# Fitting an antibody to a thioesterase surface

How can one binder satisfy both oily and charged side chains when they lie side by side? This site on a thioesterase domain-containing protein from Eggerthellaceae mixes valine and leucine with lysine, glutamate and arginine across its strands, next to an acidic loop. The binder is an antibody Fv. All structures and binding outcomes here are computed, and none has been measured.

Target sequence: MFYERIGAKFVEIDEDHAVLLTPVVDDMLQPDGILHGGMSAYLAESTANNAAKYKAPDGVRVVGLELTSTHLLPVELGDTIRSIATPVRRGGKIQVWKVEQYRESDGQLFNVSQLTTYTKRMA

Starting antibody: VH: QITLKESGPTLVKPTQTLTLTCTFSGFSLSKDPVRVSWIRQPPGKALEWLASIYVNDINFNNPSLKSRLTVTKDTSKNQVVLTMTNMDPVDTATYYCARLRDRPSGSRFFAIWGQGTLVTVSS VL: DIQMTQSPSSLSTSVGDRVTITCRASQDINKKLAWYQQKPGKAPKLLIYAASSLQSGVASRFSGSGSGTDFTFTISSLQPEDVATYFCQQDIKGPFTFGQGTKLEIK

Modelled complex:
Amino acid sequence: MFYERIGAKFVEIDEDHAVLLTPVVDDMLQPDGILHGGMSAYLAESTANNAAKYKAPDGVRVVGLELTSTHLLPVELGDTIRSIATPVRRGGKIQVWKVEQYRESDGQLFNVSQLTTYTKRMA
Amino acid sequence: QITLKESGPTLVKPTQTLTLTCTFSGFSLSKDPVRVSWIRQPPGKALEWLASIYVNDINFNNPSLKSRLTVTKDTSKNQVVLTMTNMDPVDTATYYCARLRDRPSGSRFFAIWGQGTLVTVSS
Amino acid sequence: DIQMTQSPSSLSTSVGDRVTITCRASQDINKKLAWYQQKPGKAPKLLIYAASSLQSGVASRFSGSGSGTDFTFTISSLQPEDVATYFCQQDIKGPFTFGQGTKLEIK
Repeated sequence: MFYERIGAKFVEIDEDHAVLLTPVVDDMLQPDGILHGGMSAYLAESTANNAAKYKAPDGVRVVGLELTSTHLLPVELGDTIRSIATPVRRGGKIQVWKVEQYRESDGQLFNVSQLTTYTKRMA
Repeated sequence: QITLKESGPTLVKPTQTLTLTCTFSGFSLSKDPVRVSWIRQPPGKALEWLASIYVNDINFNNPSLKSRLTVTKDTSKNQVVLTMTNMDPVDTATYYCARLRDRPSGSRFFAIWGQGTLVTVSS
Repeated sequence: DIQMTQSPSSLSTSVGDRVTITCRASQDINKKLAWYQQKPGKAPKLLIYAASSLQSGVASRFSGSGSGTDFTFTISSLQPEDVATYFCQQDIKGPFTFGQGTKLEIK
């Protein structure tokens, strides 16, 4: 996965939450030299989607339907992103997950996302 | 059931290097995302966080001890190793390893502790 | 670094009494605070995380409250097995720091 190539790693994952740590590297920056909001959104979706499919039965696929992100603060090169996904609702087909993203340098919340997923059985 | 156990020397001379090992049971460092921290407690004094190691050997060290600490992971032996150079009598303490958790409220805490090992630094 | 200051440093009271211990952070830590119990010769045991969340398997007589810089830990009715030293810990940022502890004894 692309997030693994930039050094991101899951440090907690279970049925009720997941935590992804990601170093901020040059390739993640927007032209003004701070973290690109699209990268925050990508990491939020990756965190929530992996939480949603944790220990899912063989023969199902969990796909994202809708992602929203509200960007609150900038993140600088060399910081570390802590992405935390928690369930809002876990239905049989539809799951809704909240993602909060903190920067490690000062512990501040810099983005909040919500992911809606769909669980599809594969034939 | 996850347990942690510290092992290593109980007596070290000033200027020597301390090496302590934390061994896990009921959990696999090679397969599971586990963060381990080293924490010490001088006799009658407050606990002091020393370092945490994440997956992929990413370390966060207490800045006050920065150049003296190395934490490594041996996944084949299910072990985490603390190395601390240039020991001094003020480093006399009980040394603990503990599992760092990161829960949905964005809280980080030490949920599971080893029983600790007293290390005395004297001539 | 964020300094954590506990009070009182020691406390002696009777079985059945309500016990209150406070912890103050040198800067705003939101609710990023944990409370630990440590009995002599033993490792710390987590009681409360996120200022007020009770850890699984911990007795309901223990509680915590607070936000920002001022936090309170309470034992609603002291039991003989609660004789220990109690510590707070902030987790908003590294280095994680601990209070110096409150030693609790029974009269």

Numbering runs sequentially along each chain, without an antibody scheme. Each variant is made from the current lead, initially the starting antibody, and compared with it.

## Heavy-chain P33A

Should P33A be avoided?

Result: Not necessarily; it is predicted to be neutral. In CDR-H1, alanine rests against target Val11 just as proline does, suggesting that this contact does not need the ring. The current lead keeps Pro33.

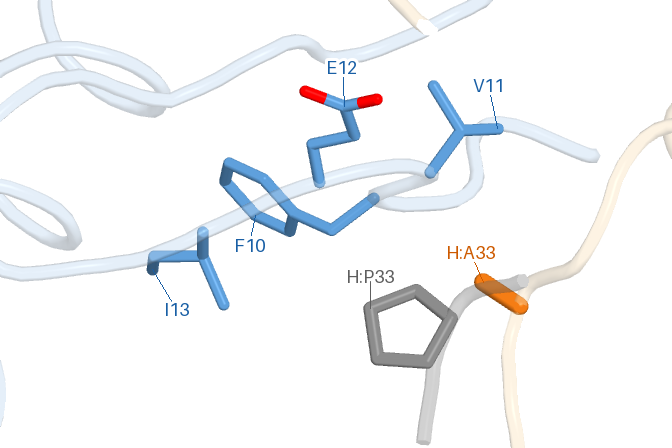
Heavy-chain P33A beside target Phe10, Val11, Glu12 and Ile13, with the old side chain gray, the new one orange and target residues blue. In every panel, a dashed line is a polar contact in that particular model; the text counts only contacts that most of the models share.

## Heavy-chain R35T

How should the R35T variant rank against the current lead?

Result: Above it in predicted binding. Arg35 in CDR-H1 grazes target Val11 and Leu21, and threonine grazes only Val11. The gains lie elsewhere: heavy-chain Ile58 now meets target Leu21 and Pro23, and heavy-chain Phe60 meets target Thr80. Removing a long, charged side chain may let CDR-H2 settle onto this largely nonpolar patch. R35T is carried forward.

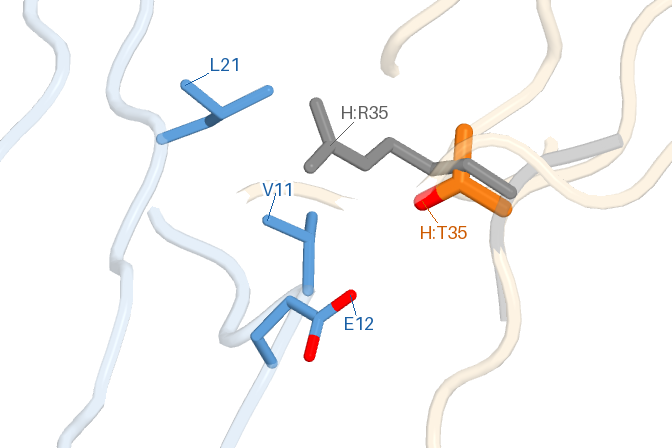
Heavy-chain R35T with target Val11, Glu12 and Leu21.

## Heavy-chain Y54D

How does the Y54D variant compare with the current lead in affinity?

Result: It is predicted to fall far short. Heavy-chain Tyr54, in CDR-H2, covers target Val11 and Leu21, whereas the aspartate variant cannot be placed reliably on the target. A short, charged side chain is probably a poor substitute for a ring over hydrophobic residues. Tyrosine stays.

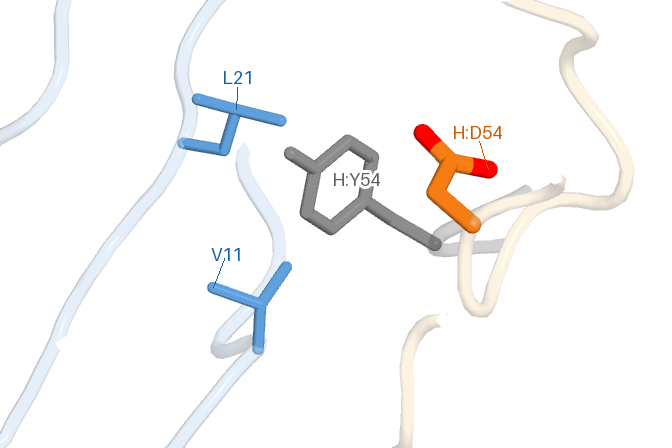
Heavy-chain Y54D with target Val11 and Leu21.

## Heavy-chain I58W

Does I58W improve recognition of the target?

Result: No, predicted recognition worsens greatly. Ile58 in CDR-H2 fits against target Lys9, Leu21 and Pro23. Tryptophan keeps the first two but loses Pro23, while heavy-chain Val55 loses its packing with target Lys9 and heavy-chain Phe60 with target Thr80. The bulky indole seems to displace its neighbours, and Ile58 is retained.

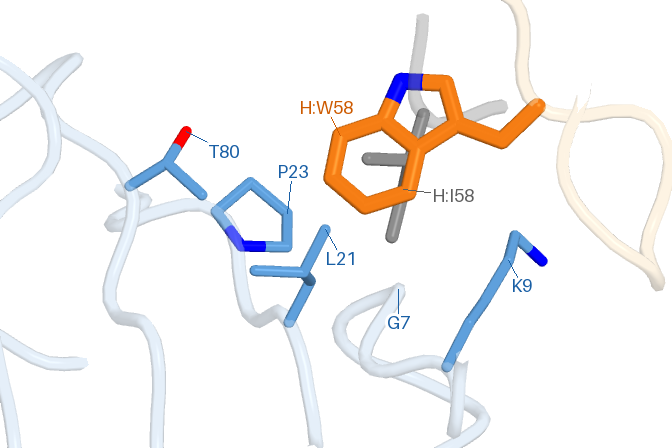
Heavy-chain I58W with target Gly7, Lys9, Leu21, Pro23 and Thr80.

## Heavy-chain V55Y

What verdict does V55Y earn?

Result: Unfavourable; predicted binding falls sharply. Val55 in CDR-H2 lies against target Lys9, and with tyrosine no dependable binding arrangement emerges. The ring may be too large for a space that suits compact valine. The current lead is unchanged.

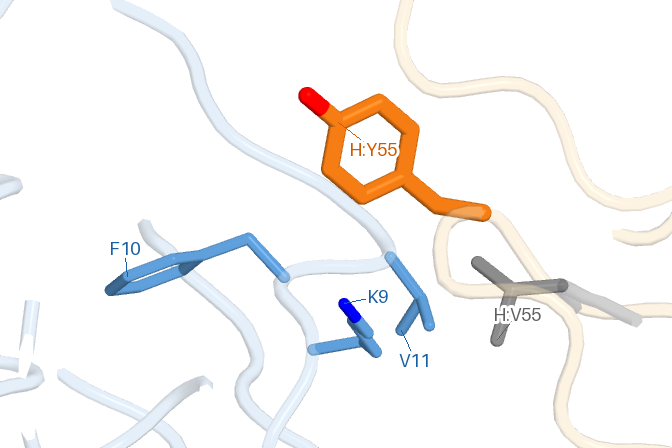
Heavy-chain V55Y, laid onto the earlier design's pose, with target Lys9, Phe10 and Val11.

## Heavy-chain D32E

Is D32E a mutation to avoid?

Result: Not necessarily; modelled binding is about the same. Asp32 in CDR-H1 only brushes target Tyr54, and the longer glutamate finds no consistent partner. Little appears to depend on that contact here, and Asp32 stays.

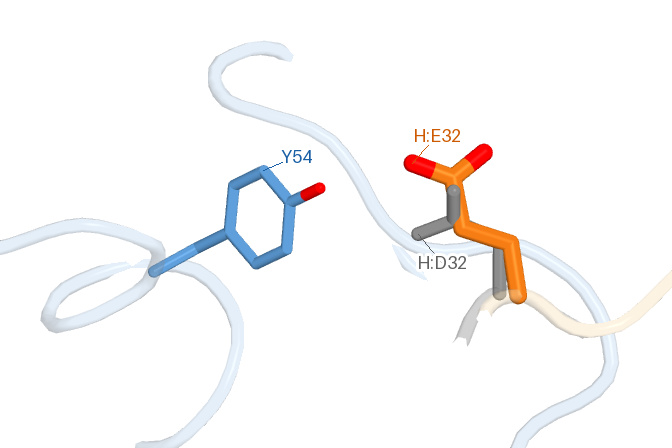
Heavy-chain D32E with target Tyr54.

## Light-chain K93S

Where does the K93S variant rank against the current lead?

Result: Below it in predicted binding. Lysine and serine at this CDR-L3 position both contact target Asp106, but the heavy-chain contacts change. Heavy-chain Asn56 replaces Val55 against target Lys9, and heavy-chain Ile58 loses target Leu21 and Pro23. A longer side chain here may help steady the whole Fv, so that shortening it costs packing elsewhere. Serine is not adopted.

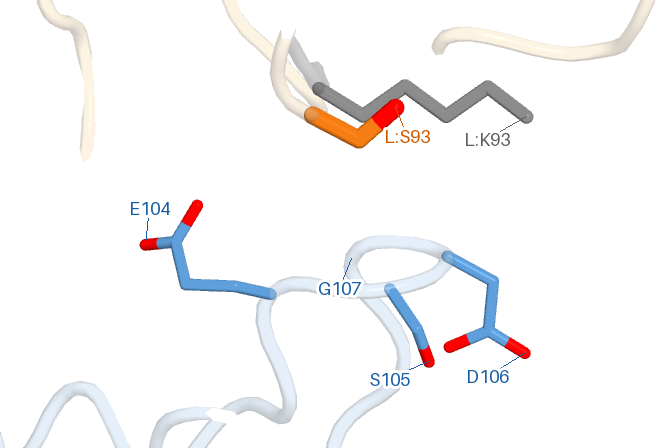
Light-chain K93S with target Glu104, Ser105, Asp106 and Gly107.

## Light-chain I92L

How does the affinity of the I92L variant compare with that of the current lead?

Result: The variant is predicted to outperform it. In the current lead, Ile92 of CDR-L3 only skims target Asp106 and Gly107, whereas leucine sits snugly against Gly107. Glycine leaves the backbone exposed, and leucine, branching one carbon farther out than isoleucine, plausibly fits it better. I92L joins the current lead.

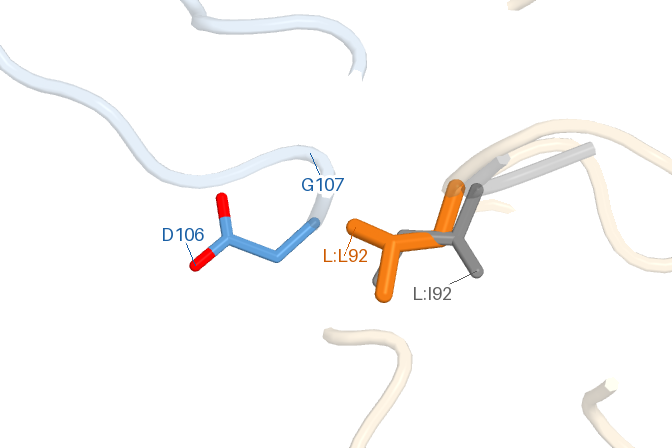
Light-chain I92L with target Asp106 and Gly107.

## Light-chain K31R

Does K31R confer better recognition of the target?

Result: No; computed recognition is essentially unaffected. Neither lysine nor arginine at this CDR-L1 position makes lasting contact with the target, and the charge is conserved. Lys31 remains.

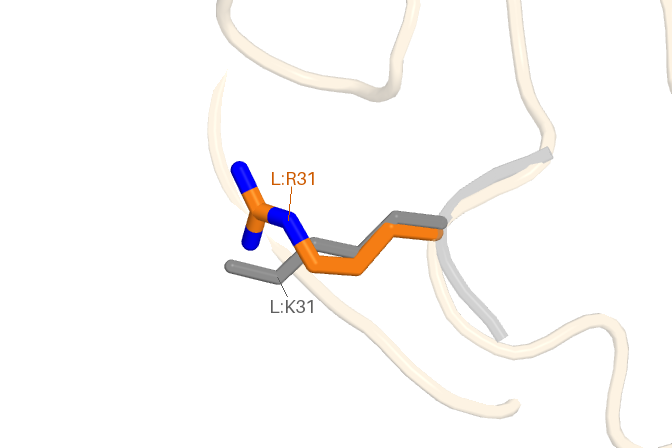
Light-chain K31R, with no target residue close enough to be drawn.

## Heavy-chain R108Y

What is the verdict on R108Y?

Result: Unfavourable; predicted binding drops steeply. Arg108 in CDR-H3 forms a salt bridge with target Glu104 and lies against target Arg82 despite their like charges. The tyrosine variant has no trustworthy pose. Tyrosine cannot form that bridge and may offer nothing in exchange, so arginine is kept.

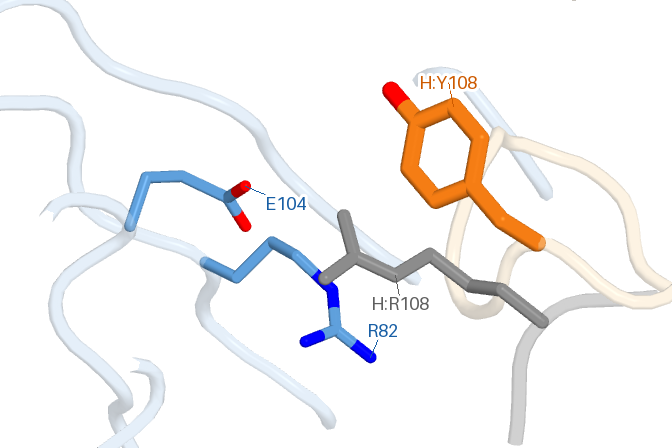
Heavy-chain R108Y, laid onto the earlier design's pose, with target Arg82 and Glu104.

## Heavy-chain F60Y

Should F60Y be avoided?

Result: Yes, predicted binding drops. Phe60 in CDR-H2 presses against target Thr80, which tyrosine scarcely reaches. Heavy-chain Ile58 also loses target Pro23, although heavy-chain Pro104 gains target Thr86. The added hydroxyl may be hard to accommodate without moving the ring. The current lead keeps phenylalanine.

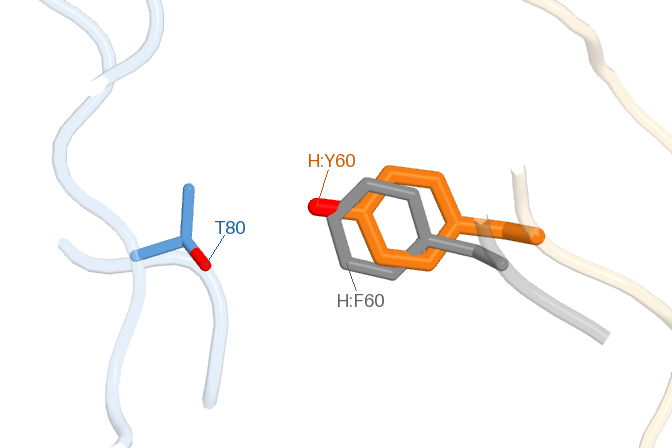
Heavy-chain F60Y with target Thr80.

## Heavy-chain R108E

How should the R108E variant be ranked against the current lead?

Result: About level in predicted binding, but in a shifted pose. Arginine's contacts with target Arg82 and Glu104 give way to glutamate lying against target Val11 and Leu21. Heavy-chain Asp32 gains a salt bridge with target Lys55, and heavy-chain Pro33 moves from target Val11 to target Ile13 and Tyr54. Heavy-chain Tyr54 and Val55 lose their packing with target Leu21 and Lys9, respectively.

The new contacts may offset the losses, a compensation not seen with tyrosine. The tie therefore does not show that the two charges are interchangeable in the original pose. Arg108 stays.

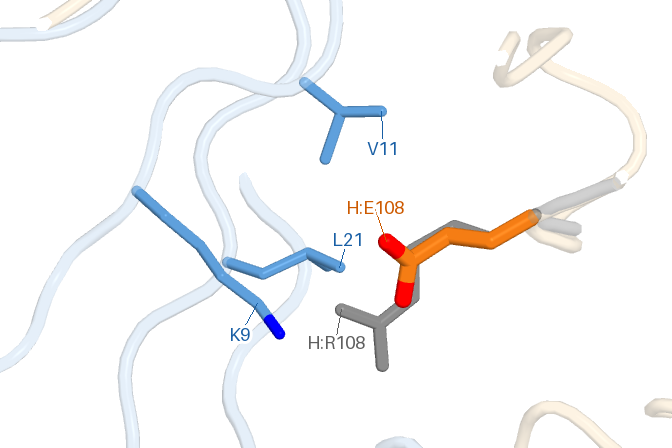
Heavy-chain R108E, with the old binder laid onto the new pose, beside target Lys9, Val11 and Leu21.

## Light-chain K93Y

How does the K93Y variant compare with the current lead in affinity?

Result: It is predicted to bind more tightly. Lysine rests on target Asp106 alone, while tyrosine spreads across target Ser105, Asp106 and Gly107. Covering this loop with a broad ring appears to be worth more than offering it a positive charge. K93Y is carried forward.

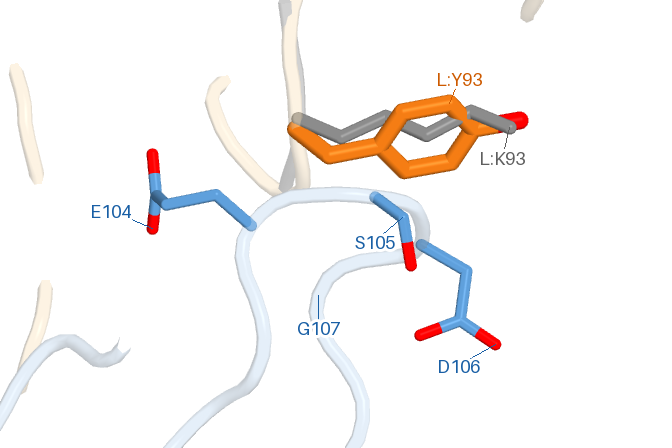
Light-chain K93Y with target Glu104, Ser105, Asp106 and Gly107.

## Light-chain Y93R

Does Y93R improve recognition of the target?

Result: No, modelled recognition worsens. Arginine keeps target Asp106 but gives up Ser105 and Gly107, and a gained contact between heavy-chain Pro104 and target Thr86 does not make up the difference. This again suggests that coverage matters more than charge here. Tyr93 is retained.

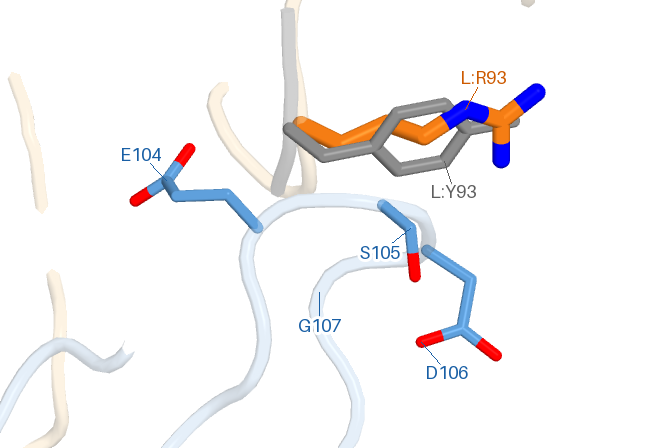
Light-chain Y93R with target Glu104, Ser105, Asp106 and Gly107.

## Heavy-chain R103L

What verdict does R103L receive?

Result: Unfavourable; predicted binding goes down. Arginine and leucine at this CDR-H3 position both make only glancing contact with target His17, so the contacts do not explain the loss. Arg103 stays.

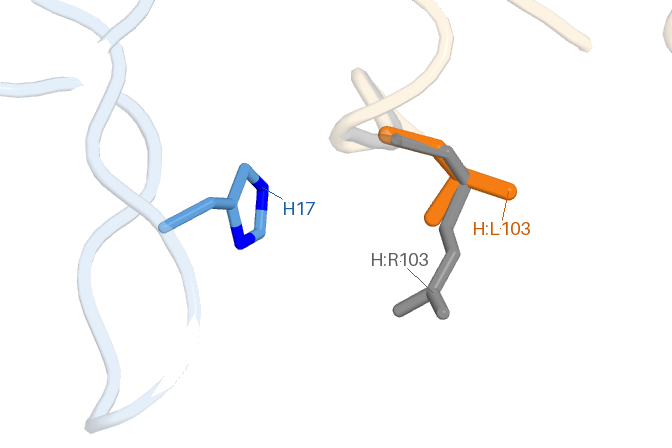
Heavy-chain R103L with target His17.

## Heavy-chain R35T with light-chain I92L/K93Y

This combination is the best design overall. It ranks far above the starting antibody in predicted binding, and its interface is modelled with confidence.

Final antibody: VH: QITLKESGPTLVKPTQTLTLTCTFSGFSLSKDPVTVSWIRQPPGKALEWLASIYVNDINFNNPSLKSRLTVTKDTSKNQVVLTMTNMDPVDTATYYCARLRDRPSGSRFFAIWGQGTLVTVSS VL: DIQMTQSPSSLSTSVGDRVTITCRASQDINKKLAWYQQKPGKAPKLLIYAASSLQSGVASRFSGSGSGTDFTFTISSLQPEDVATYFCQQDLYGPFTFGQGTKLEIK

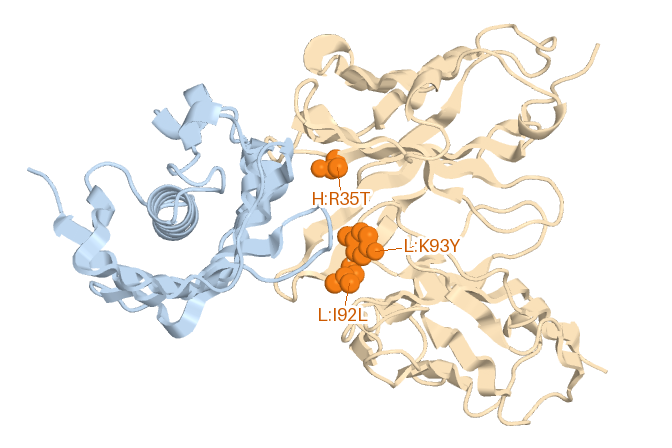
The final complex, with the target pale blue, the binder pale orange and side chains that differ from the start as orange spheres.

## What does this target want from a binder?

Over target Lys9, Val11, Leu21, Pro23 and Thr80, the predictions favour closely sized, largely nonpolar side chains: aromatic heavy-chain Tyr54 and Phe60, and branched heavy-chain Val55 and Ile58. Nearby, small, uncharged threonine is preferred to arginine at heavy-chain position 35.

CDR-H3 supplies the charge pairing in the final model. Heavy-chain Arg101, Asp102 and Arg108 form salt bridges with target Glu12, Arg82 and Glu104, respectively, although only Arg108 is varied among them. Against the target loop from Ser105 to Gly107, the predictions favour aliphatic leucine at light-chain position 92 and a broad tyrosine ring at 93.

Heavy-chain P33A and D32E and light-chain K31R appear tolerated. On the heavy chain, the predictions argue against aspartate at 54, large rings at 55 or 58, tyrosine at 60 or 108, and leucine at 103. At light-chain position 93, they disfavour short or positively charged side chains that leave the target loop less well covered.